# A nanobody against TFB5

The target is fungal TFB5, a small subunit of the general transcription and DNA repair factor IIH. Its binding site combines exposed strands with neighboring helices and loops.

Target sequence: MPKAQKGALLQCDPPQMAMVRKIDRESGHAYILEEIDDRTCLVKENKVEEIKAKVKELMDAAMGMDEDDNDDKDSDLD

Starting nanobody: QVQLVESGGGLVQPGGSLRLSCAASGSIFSGNVRGWYRQAPGKQRELVAHIFSDSRAKYADSVKGRFTISRDNAKNTVYLQMNSLKPEDTAVYYCNEYIQEGPDSFGLRIYRANSWGQGTQVTVSS

Structure prediction before any mutation:
């Protein structure tokens, strides 16, 4: 019986895929298991959140956005 | 647990046609990515075709122009129409399924591997 392919499938537009491939190449191929096409690749399951965060960093830098922390949760309700 | 069932394989002459079906049971998800792979004796499993939730398809070079992947979301079934079959298409054909994990993030869509079928034999022999 064929075994299930390890990993998660990542689908995005070509500009983001180029970022994903750059991040993978610079890490010594720590993220991508298989490239499928210019919009799809298979990545290690335990690296999904990490690759998403790195792509966000590259997108933010490219747009010149204010990187003041907008992820701050207001947890001072007490 | 989701189970994928391939059918439609068989023996066919070169130049012939076959239509494979891959039905999923236990899950009905229109957002899934489905694909066909094949493995010939003594060779590694190779991609044949993928079909995405928006019906965009991707094919291996060796089958472009001869094979067509399609989907019927109401039946949770994916098809592979194989035309102009050649002896080198002889293999066990497997389907698989990836399920979208959560909403899109930064234009990134993540799918988890769900399952593989048991395969259906296609033999092209003159």
């Amino acid at each position: 019986m064929p075994k299930a392919q390890k990993g998660a499938l990542l689908q995005c537009d070509p500009p983001q895929m180029a970022m994903v491939r750059k991040i993978d190449r610079e890490s010594g191929h720590a993220y991508i298991l298989e490239e499928i096409d210019d919009r799809t690749c298979l990545v290690k399951e335990n690296k999904v959140e990490e690759i998403k965060a790195k792509v966000k960093e590259l997108m933010d830098a490219a747009m010149g956005m204010d990187e003041d922390d907008n992820d701050d949760k207001d947890s001072d309700l007490d | 647990q989701v189970q994928l069932v391939e059918s439609g394989g068989g023996l066919v002459q070169p130049g012939g046609s076959l239509r494979l079906s891959c039905a999923a049971s236990g899950s009905i998800f229109s957002g899934n990515v489905r694909g066909w792979y094949r493995q010939a004796p003594g060779k590694q499993r190779e991609l044949v075709a993928h079909i995405f939730s928006d019906s965009r398809a991707k094919y291996a070079d060796s089958v472009k122009g001869r094979f067509t992947i399609s989907r019927d979301n109401a039946k949770n079934t994916v098809y592979l129409q194989m035309n102009s079959l050649k002896p080198e298409d002889t293999a066990v054909y497997y389907c698989n399924e990836y399920i979208q994990e959560g909403p899109d993030s930064f234009g990134l869509r993540i799918y988890r591997a769900n399952s593989w079928g048991q395969g259906t034999q296609v033999t092209v022999s003159s």

All outcomes here are predictions drawn from modeled structures of the complex, and nothing is measured. Numbering runs sequentially along each chain, without an antibody scheme. Substituted residues belong to the binder, and the partners they touch belong to the target. Each mutant is made from and compared with the reference, the best design so far.

## The binding loops and the target's strands

Q: What happens with serine 105 to histidine, leucine 108 to alanine and tyrosine 111 to isoleucine? In the binder's CDR3, Ser105 grazes Lys52, and Leu108 contacts Cys12, Gln16, Lys52 and Val55. Tyr111 lies against Leu9 and Gln11, with a backbone hydrogen bond to Leu9.

A: The mutant is expected to be a much weaker binder, and no reliable pose emerges. Shrinking two well-packed side chains may remove essential support, though the substitutions cannot be separated.

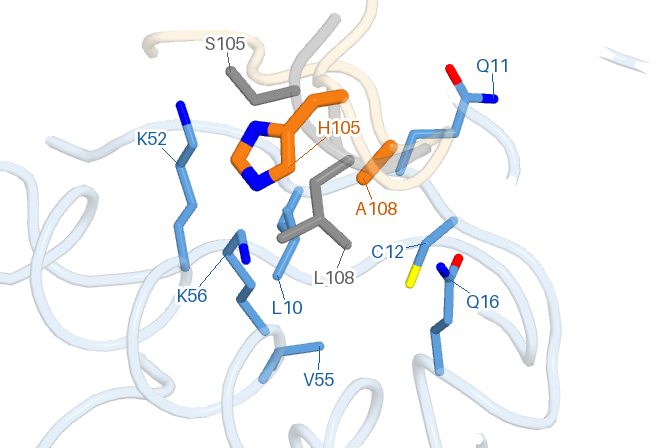
Leucine 108 to alanine and serine 105 to histidine near target Cys12, Gln16, Lys52 and Val55, with old side chains gray, new ones orange and target residues blue. These views use one predicted model apiece and draw its polar contacts as dashes; the text goes by what most predictions agree on, which may be fewer bonds.

Q: What about lysine 58 to asparagine, arginine 109 to lysine and tyrosine 111 to phenylalanine? Lys58, in CDR2, rests on Asp37. Arg109 touches Gln11 and pairs with its backbone, while Tyr111 covers Leu9 and Gln11.

A: The predicted effect is positive, and this becomes the reference. Asn58 contacts Ile36 and hydrogen-bonds to Asp37, while Lys109 and Phe111 keep their backbone bonds. The short amide may suit this polar patch, but none of the three is tested alone here.

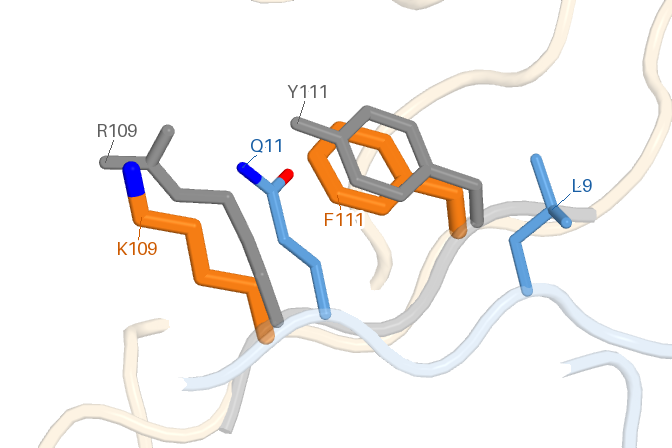
Tyrosine 111 to phenylalanine and arginine 109 to lysine beside target Leu9 and Gln11.

## CDR3 and the target's helices

Q: Ser105 has no steady contact in this reference. What does serine 105 to aspartate do?

A: Predicted binding is about the same, so the reference stays. Asp105 forms a salt bridge with Lys52, but at an exposed site the cost of displacing water may cancel the attraction.

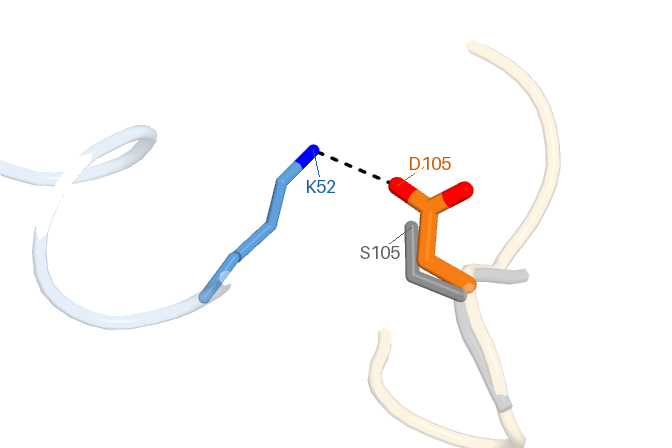
Serine 105 to aspartate with target Lys52.

Q: How do phenylalanine 106 to glycine and leucine 108 to isoleucine fare? Phe106 lies over Val55, Lys56 and Met59, its backbone bonded to Gln16. Leu108 touches Leu10, Cys12 and Val55.

A: Little change in binding is predicted, and neither is kept. Gly106 retains only the backbone bond, while Ile108 still reaches Leu10 and Val55. The ring at 106 appears dispensable, and a similar hydrophobic residue can apparently serve at 108.

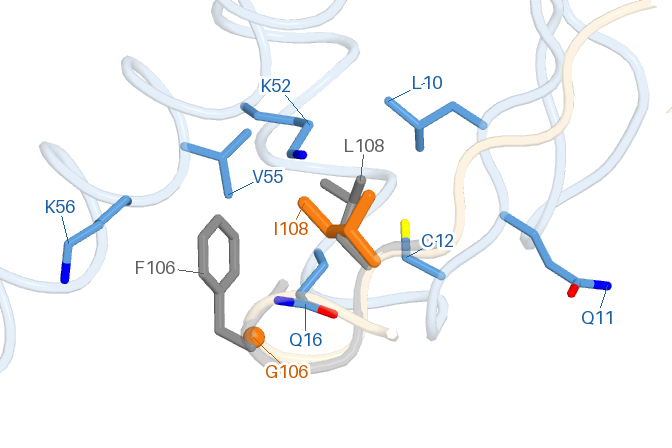
Leucine 108 to isoleucine and phenylalanine 106 to glycine near target Leu10, Gln16, Val55 and Lys56.

Q: Lys109 pairs with the backbone of Gln11. What follows from lysine 109 to tyrosine?

A: The predicted effect is neutral, and lysine stays. Tyr109 keeps that bond and adds packing against Gln11. This position probably contributes mainly through its backbone.

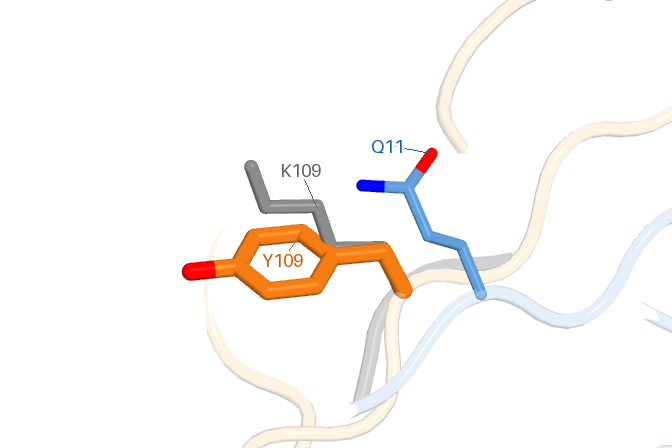
Lysine 109 to tyrosine beside target Gln11.

Q: What about phenylalanine 106 to isoleucine, replacing the ring over Val55, Lys56 and Met59?

A: This mutant is expected to bind about as well and is not adopted. Ile106 touches the same residues and keeps the bond to Gln16, again suggesting that a ring is unnecessary.

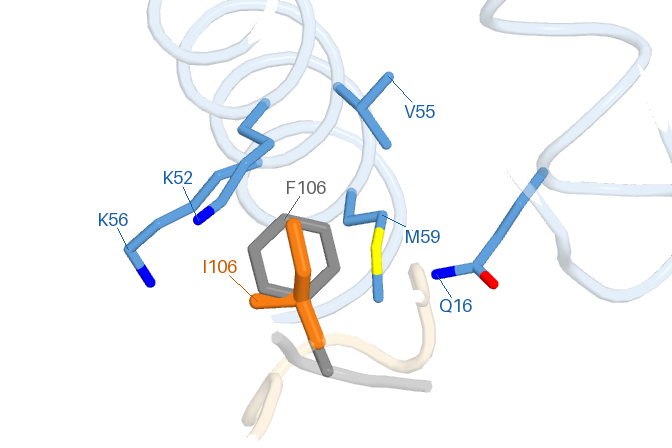
Phenylalanine 106 to isoleucine near target Gln16, Val55, Lys56 and Met59.

Q: Ser105 still lacks a steady partner. What does serine 105 to valine do?

A: It is predicted to boost binding and joins the reference. Val105 has no steady partner either, so its own contacts do not explain the gain. Elsewhere, the binder's Asn58 gains a hydrogen bond to Thr40 and Leu108 reaches Gln16, while other contacts lapse. The branched side chain may reshape the loop.

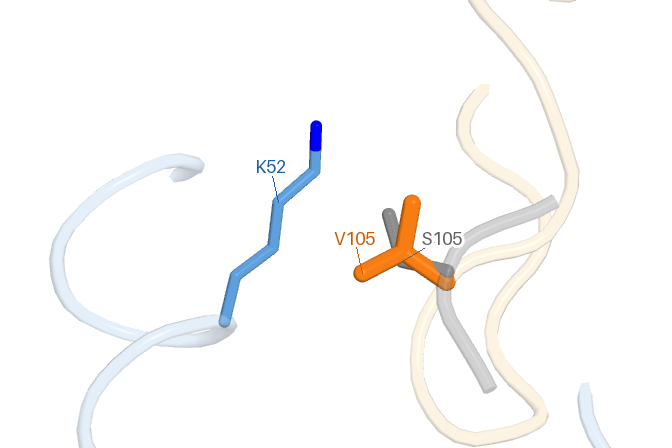
Serine 105 to valine with target Lys52.

Q: What comes of tyrosine 98 to glutamate with leucine 108 to proline? Tyr98, in CDR3, rests on Leu9, and Leu108 sits among Cys12, Gln16, Lys52 and Val55.

A: The predicted effect is strongly negative, with no dependable model of the complex. A charge beside Leu9 could be costly, and proline could distort the backbone just before it pairs with the target.

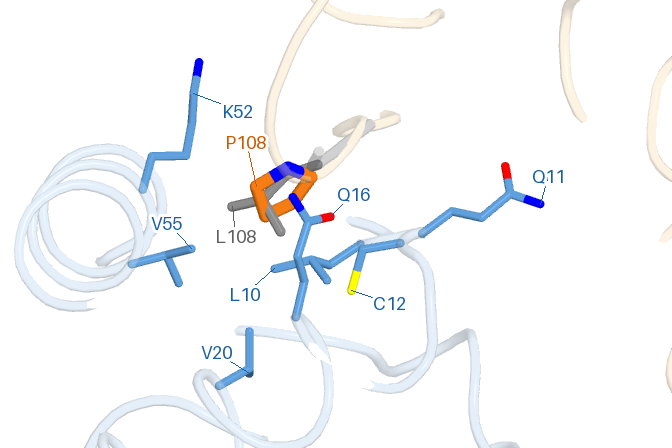
Leucine 108 to proline among target Leu10, Cys12, Gln16, Lys52 and Val55.

## Around the target's Leu9 and Asp37

Q: Phe111 touches Leu9 and bonds to its backbone. What happens on reverting phenylalanine 111 to tyrosine?

A: Predicted binding is essentially unchanged, so the reference stands. Tyr111 makes the same contacts, and its hydroxyl seems to add little here.

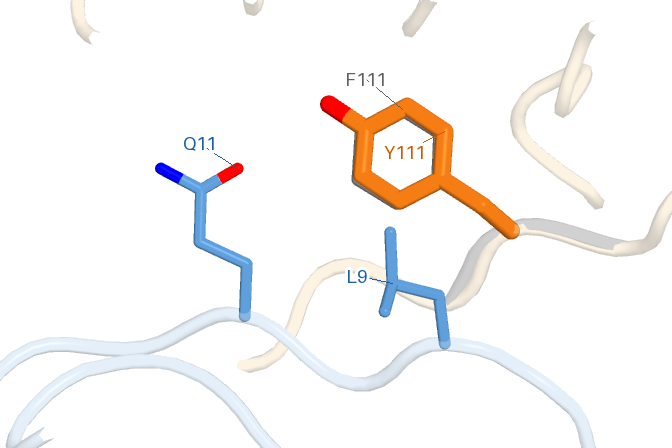
Phenylalanine 111 to tyrosine beside target Leu9 and Gln11.

Q: What about valine 33 to serine and asparagine 58 to alanine? Val33, in CDR1, contacts Leu9. Asn58 touches Ile36 and hydrogen-bonds to Asp37 and Thr40.

A: The pair is predicted to diminish binding sharply. Ser33 only brushes Leu9, and Ala58 keeps Ile36 but loses both bonds. Lost hydrophobic cover, lost polar pairing or both could be responsible.

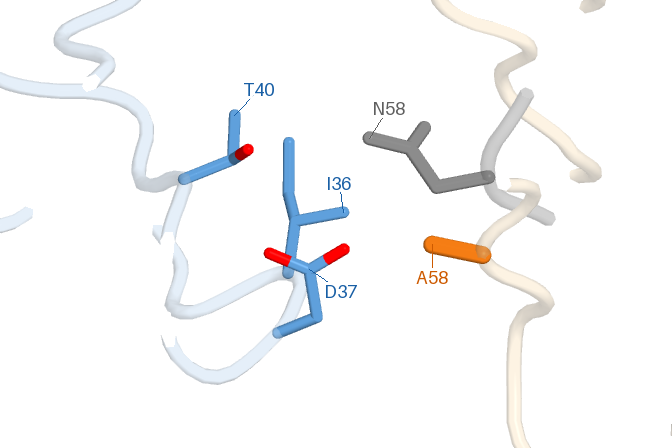
Asparagine 58 to alanine near target Ile36, Asp37 and Thr40.

Q: How do arginine 56 to lysine, glycine 107 to proline and leucine 108 to tryptophan fare? Arg56, in CDR2, grazes Gln11, and Gly107 skims Gln11 through Asp13 and Gln16. Leu108 contacts Cys12, Gln16, Lys52 and Val55.

A: A weaker binder is expected. Lys56 of the binder finds no steady partner, Pro107 meets Gln16, and Trp108 extends to Leu10 and Val20. The binder's Leu47 leaves Ile36 and Asn58 loses Thr40, so added bulk or stiffness may shift the whole nanobody.

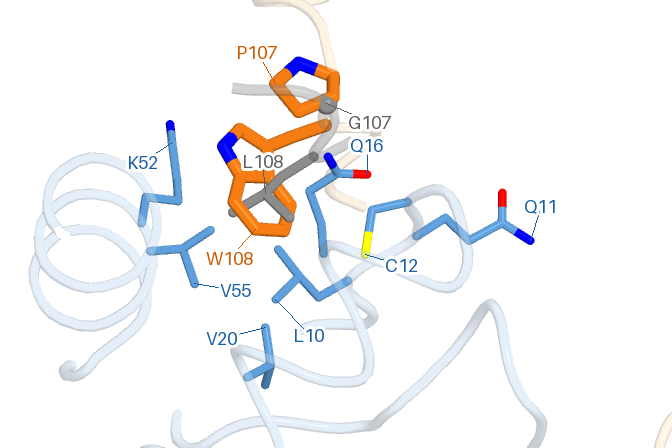
Leucine 108 to tryptophan and glycine 107 to proline near target Leu10, Gln16, Val20 and Val55.

Q: Tyr98 and Phe111 both lie against Leu9. What do tyrosine 98 to tryptophan and phenylalanine 111 to tyrosine do together?

A: The mutant is expected to be a stronger binder and becomes the reference. Trp98 spans Gln5, Ala8, Leu9 and Leu42, and Tyr111 adds a hydrogen bond to Gln11. Because Tyr111 alone was neutral, broader hydrophobic cover by tryptophan is the likely cause, although the two may cooperate.

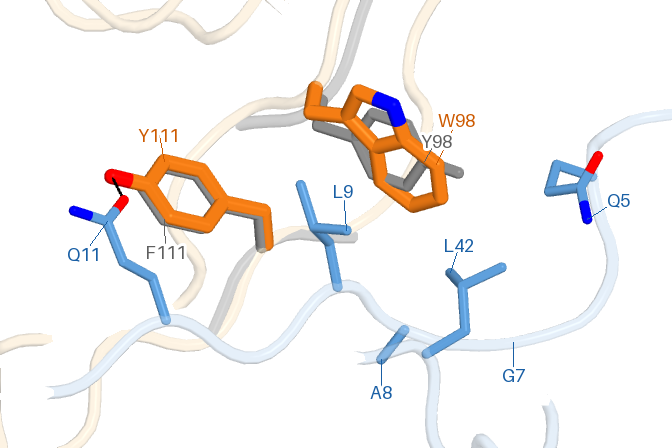
Tyrosine 98 to tryptophan and phenylalanine 111 to tyrosine near target Gln5, Ala8, Leu9, Gln11 and Leu42.

Q: What about arginine 56 to proline with asparagine 58 to isoleucine? Arg56 lightly touches Gln11 and Arg39. Asn58 rests on Ile36 and Asp37, bonding to Asp37 and Thr40.

A: The predicted effect is large and negative. Pro56 has no steady contact, and Ile58 touches Asp37 without hydrogen bonds. A nonpolar group probably suits that carboxylate poorly, and proline may also bend CDR2.

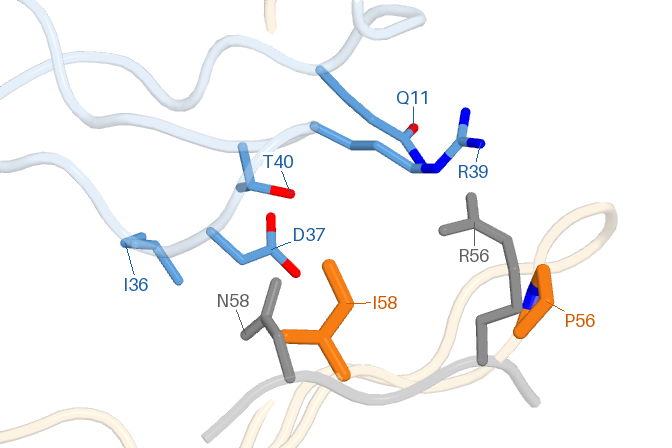
Asparagine 58 to isoleucine and arginine 56 to proline near target Gln11, Asp37, Arg39 and Thr40.

## The CDR3 tip and its flanks

Q: Asp104 has no steady partner, and Phe106 now leans on Lys56. What follows from aspartate 104 to proline and phenylalanine 106 to glycine?

A: No real change in binding is predicted, and the reference holds. Pro104 also lacks a steady partner, and Gly106 only skims Gln16, Val55 and Met59. These side chains seem to carry little of the interface.

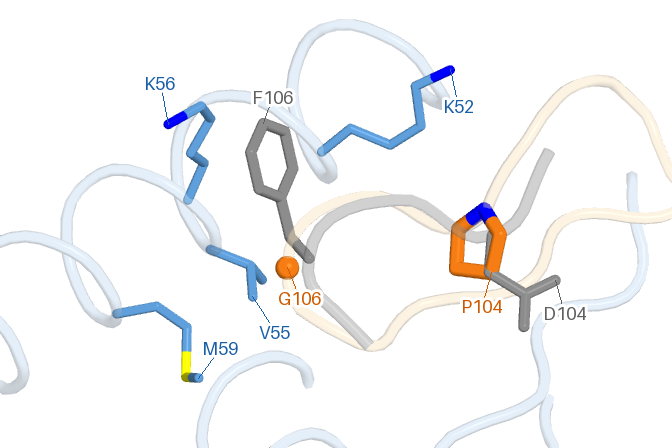
Phenylalanine 106 to glycine and aspartate 104 to proline near target Lys52, Val55, Lys56 and Met59.

Q: What happens with phenylalanine 106 to tryptophan, glycine 107 to threonine and tyrosine 111 to asparagine? Phe106 touches Lys56, and Gly107 skims Gln11 through Asp13 and Gln16. Tyr111 covers Leu9 and bonds to its backbone and to Gln11.

A: These are predicted to diminish binding greatly. Trp106 reaches Met59 and Met63, and Thr107 bonds to Gln16 and the Asp13 backbone. Asn111 keeps its Leu9 contacts but loses Gln11. Losing the ring at 111 or the flexibility at 107 may outweigh the new contacts.

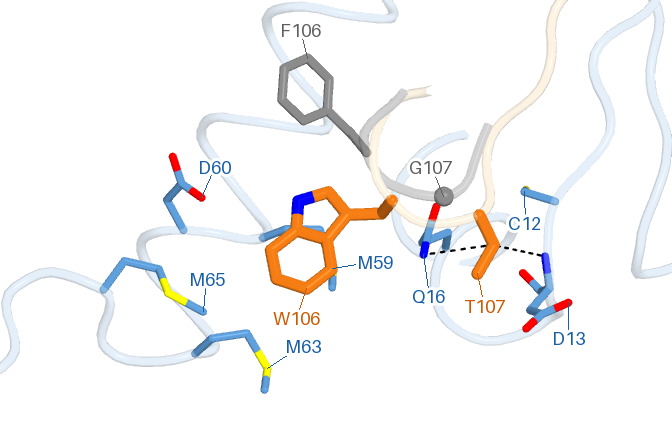
Phenylalanine 106 to tryptophan and glycine 107 to threonine near target Asp13, Gln16, Met59 and Met63.

Q: How do arginine 56 to glutamate, leucine 108 to aspartate and isoleucine 110 to glutamine fare? Arg56 grazes Gln11 and Arg39. Leu108 contacts Cys12, Gln16, Lys52 and Val55, while Ile110 sits against Leu10 and Val48.

A: A far weaker binder is expected, and the model finds no convincing pose. Burying polar groups in the largely hydrophobic groove between strand and helix is the likely problem.

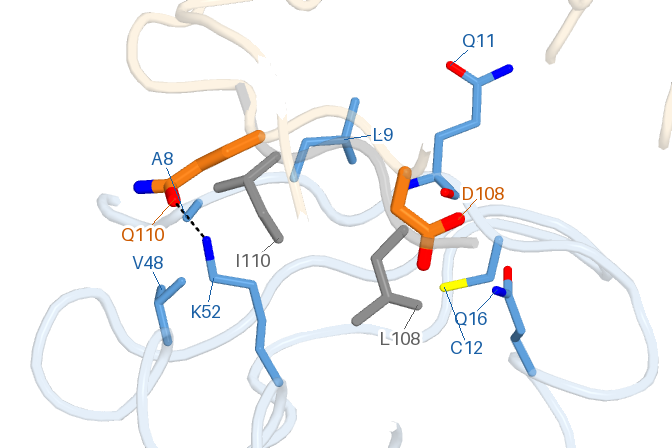
Leucine 108 to aspartate and isoleucine 110 to glutamine near target Cys12, Gln16, Val48 and Lys52.

Q: What about phenylalanine 52 to tryptophan and isoleucine 110 to alanine? Phe52, in CDR2, rests on Gln11, and Ile110 on Leu10 and Val48.

A: The predicted effect is negative. Trp52 adds Leu9 and Thr40, but Ala110 hardly reaches the groove, and the binder's Asn58 loses its bond to Asp37. An underfilled groove or crowding by tryptophan could explain the drop.

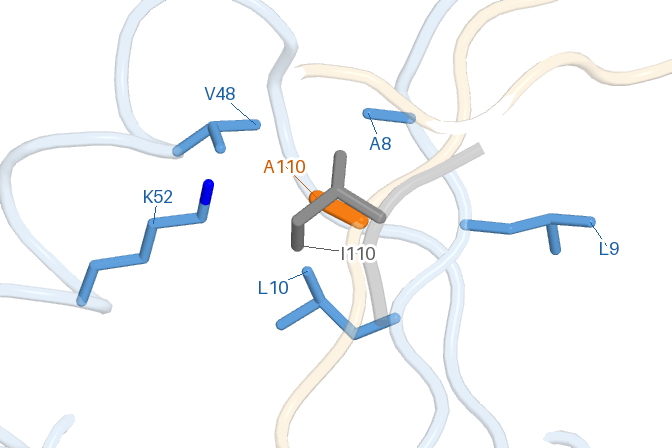
Isoleucine 110 to alanine near target Leu9, Leu10, Val48 and Lys52.

## What this target wants

The best design carries Asn58, Trp98, Val105 and Lys109, with its original Tyr111 restored. It has a confidently modeled interface and is expected to be a much stronger binder than the start.

Final nanobody: QVQLVESGGGLVQPGGSLRLSCAASGSIFSGNVRGWYRQAPGKQRELVAHIFSDSRANYADSVKGRFTISRDNAKNTVYLQMNSLKPEDTAVYYCNEWIQEGPDVFGLKIYRANSWGQGTQVTVSS

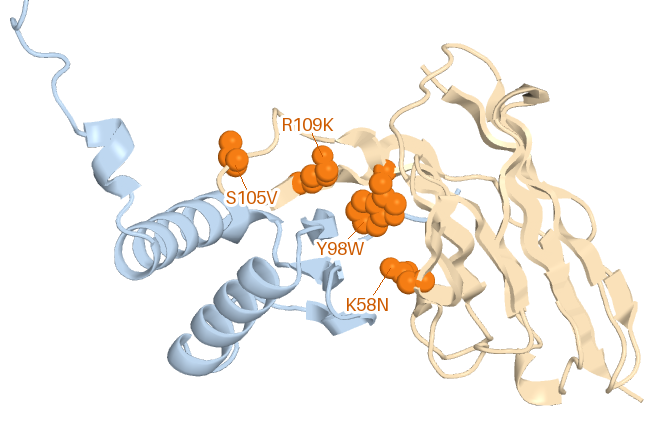
The final complex, with the target pale blue, the binder pale orange and side chains that differ from the start as orange spheres.

The predictions favor a CDR3 whose positions 109 and 111 pair with the backbone of the target's Gln11 and Leu9. Medium-sized hydrophobic residues at binder positions 108 and 110 fill the groove by Leu10, Val48 and Val55. Tryptophan at 98, an aromatic ring at 111 and valine at 33 cover the target's Leu9, while asparagine at 58 meets Asp37 and Thr40. Valine is favored at 105 for unclear reasons, and the side chains at 104, 106 and 109 appear more forgiving.

The predictions disfavor small or polar residues in the groove, proline or tryptophan at 108, charge at 98, nonpolar residues at 58 and replacement of Gly107. These warnings all come from combined substitutions, so each is an inference. Extra contacts alone do not ensure better predicted binding.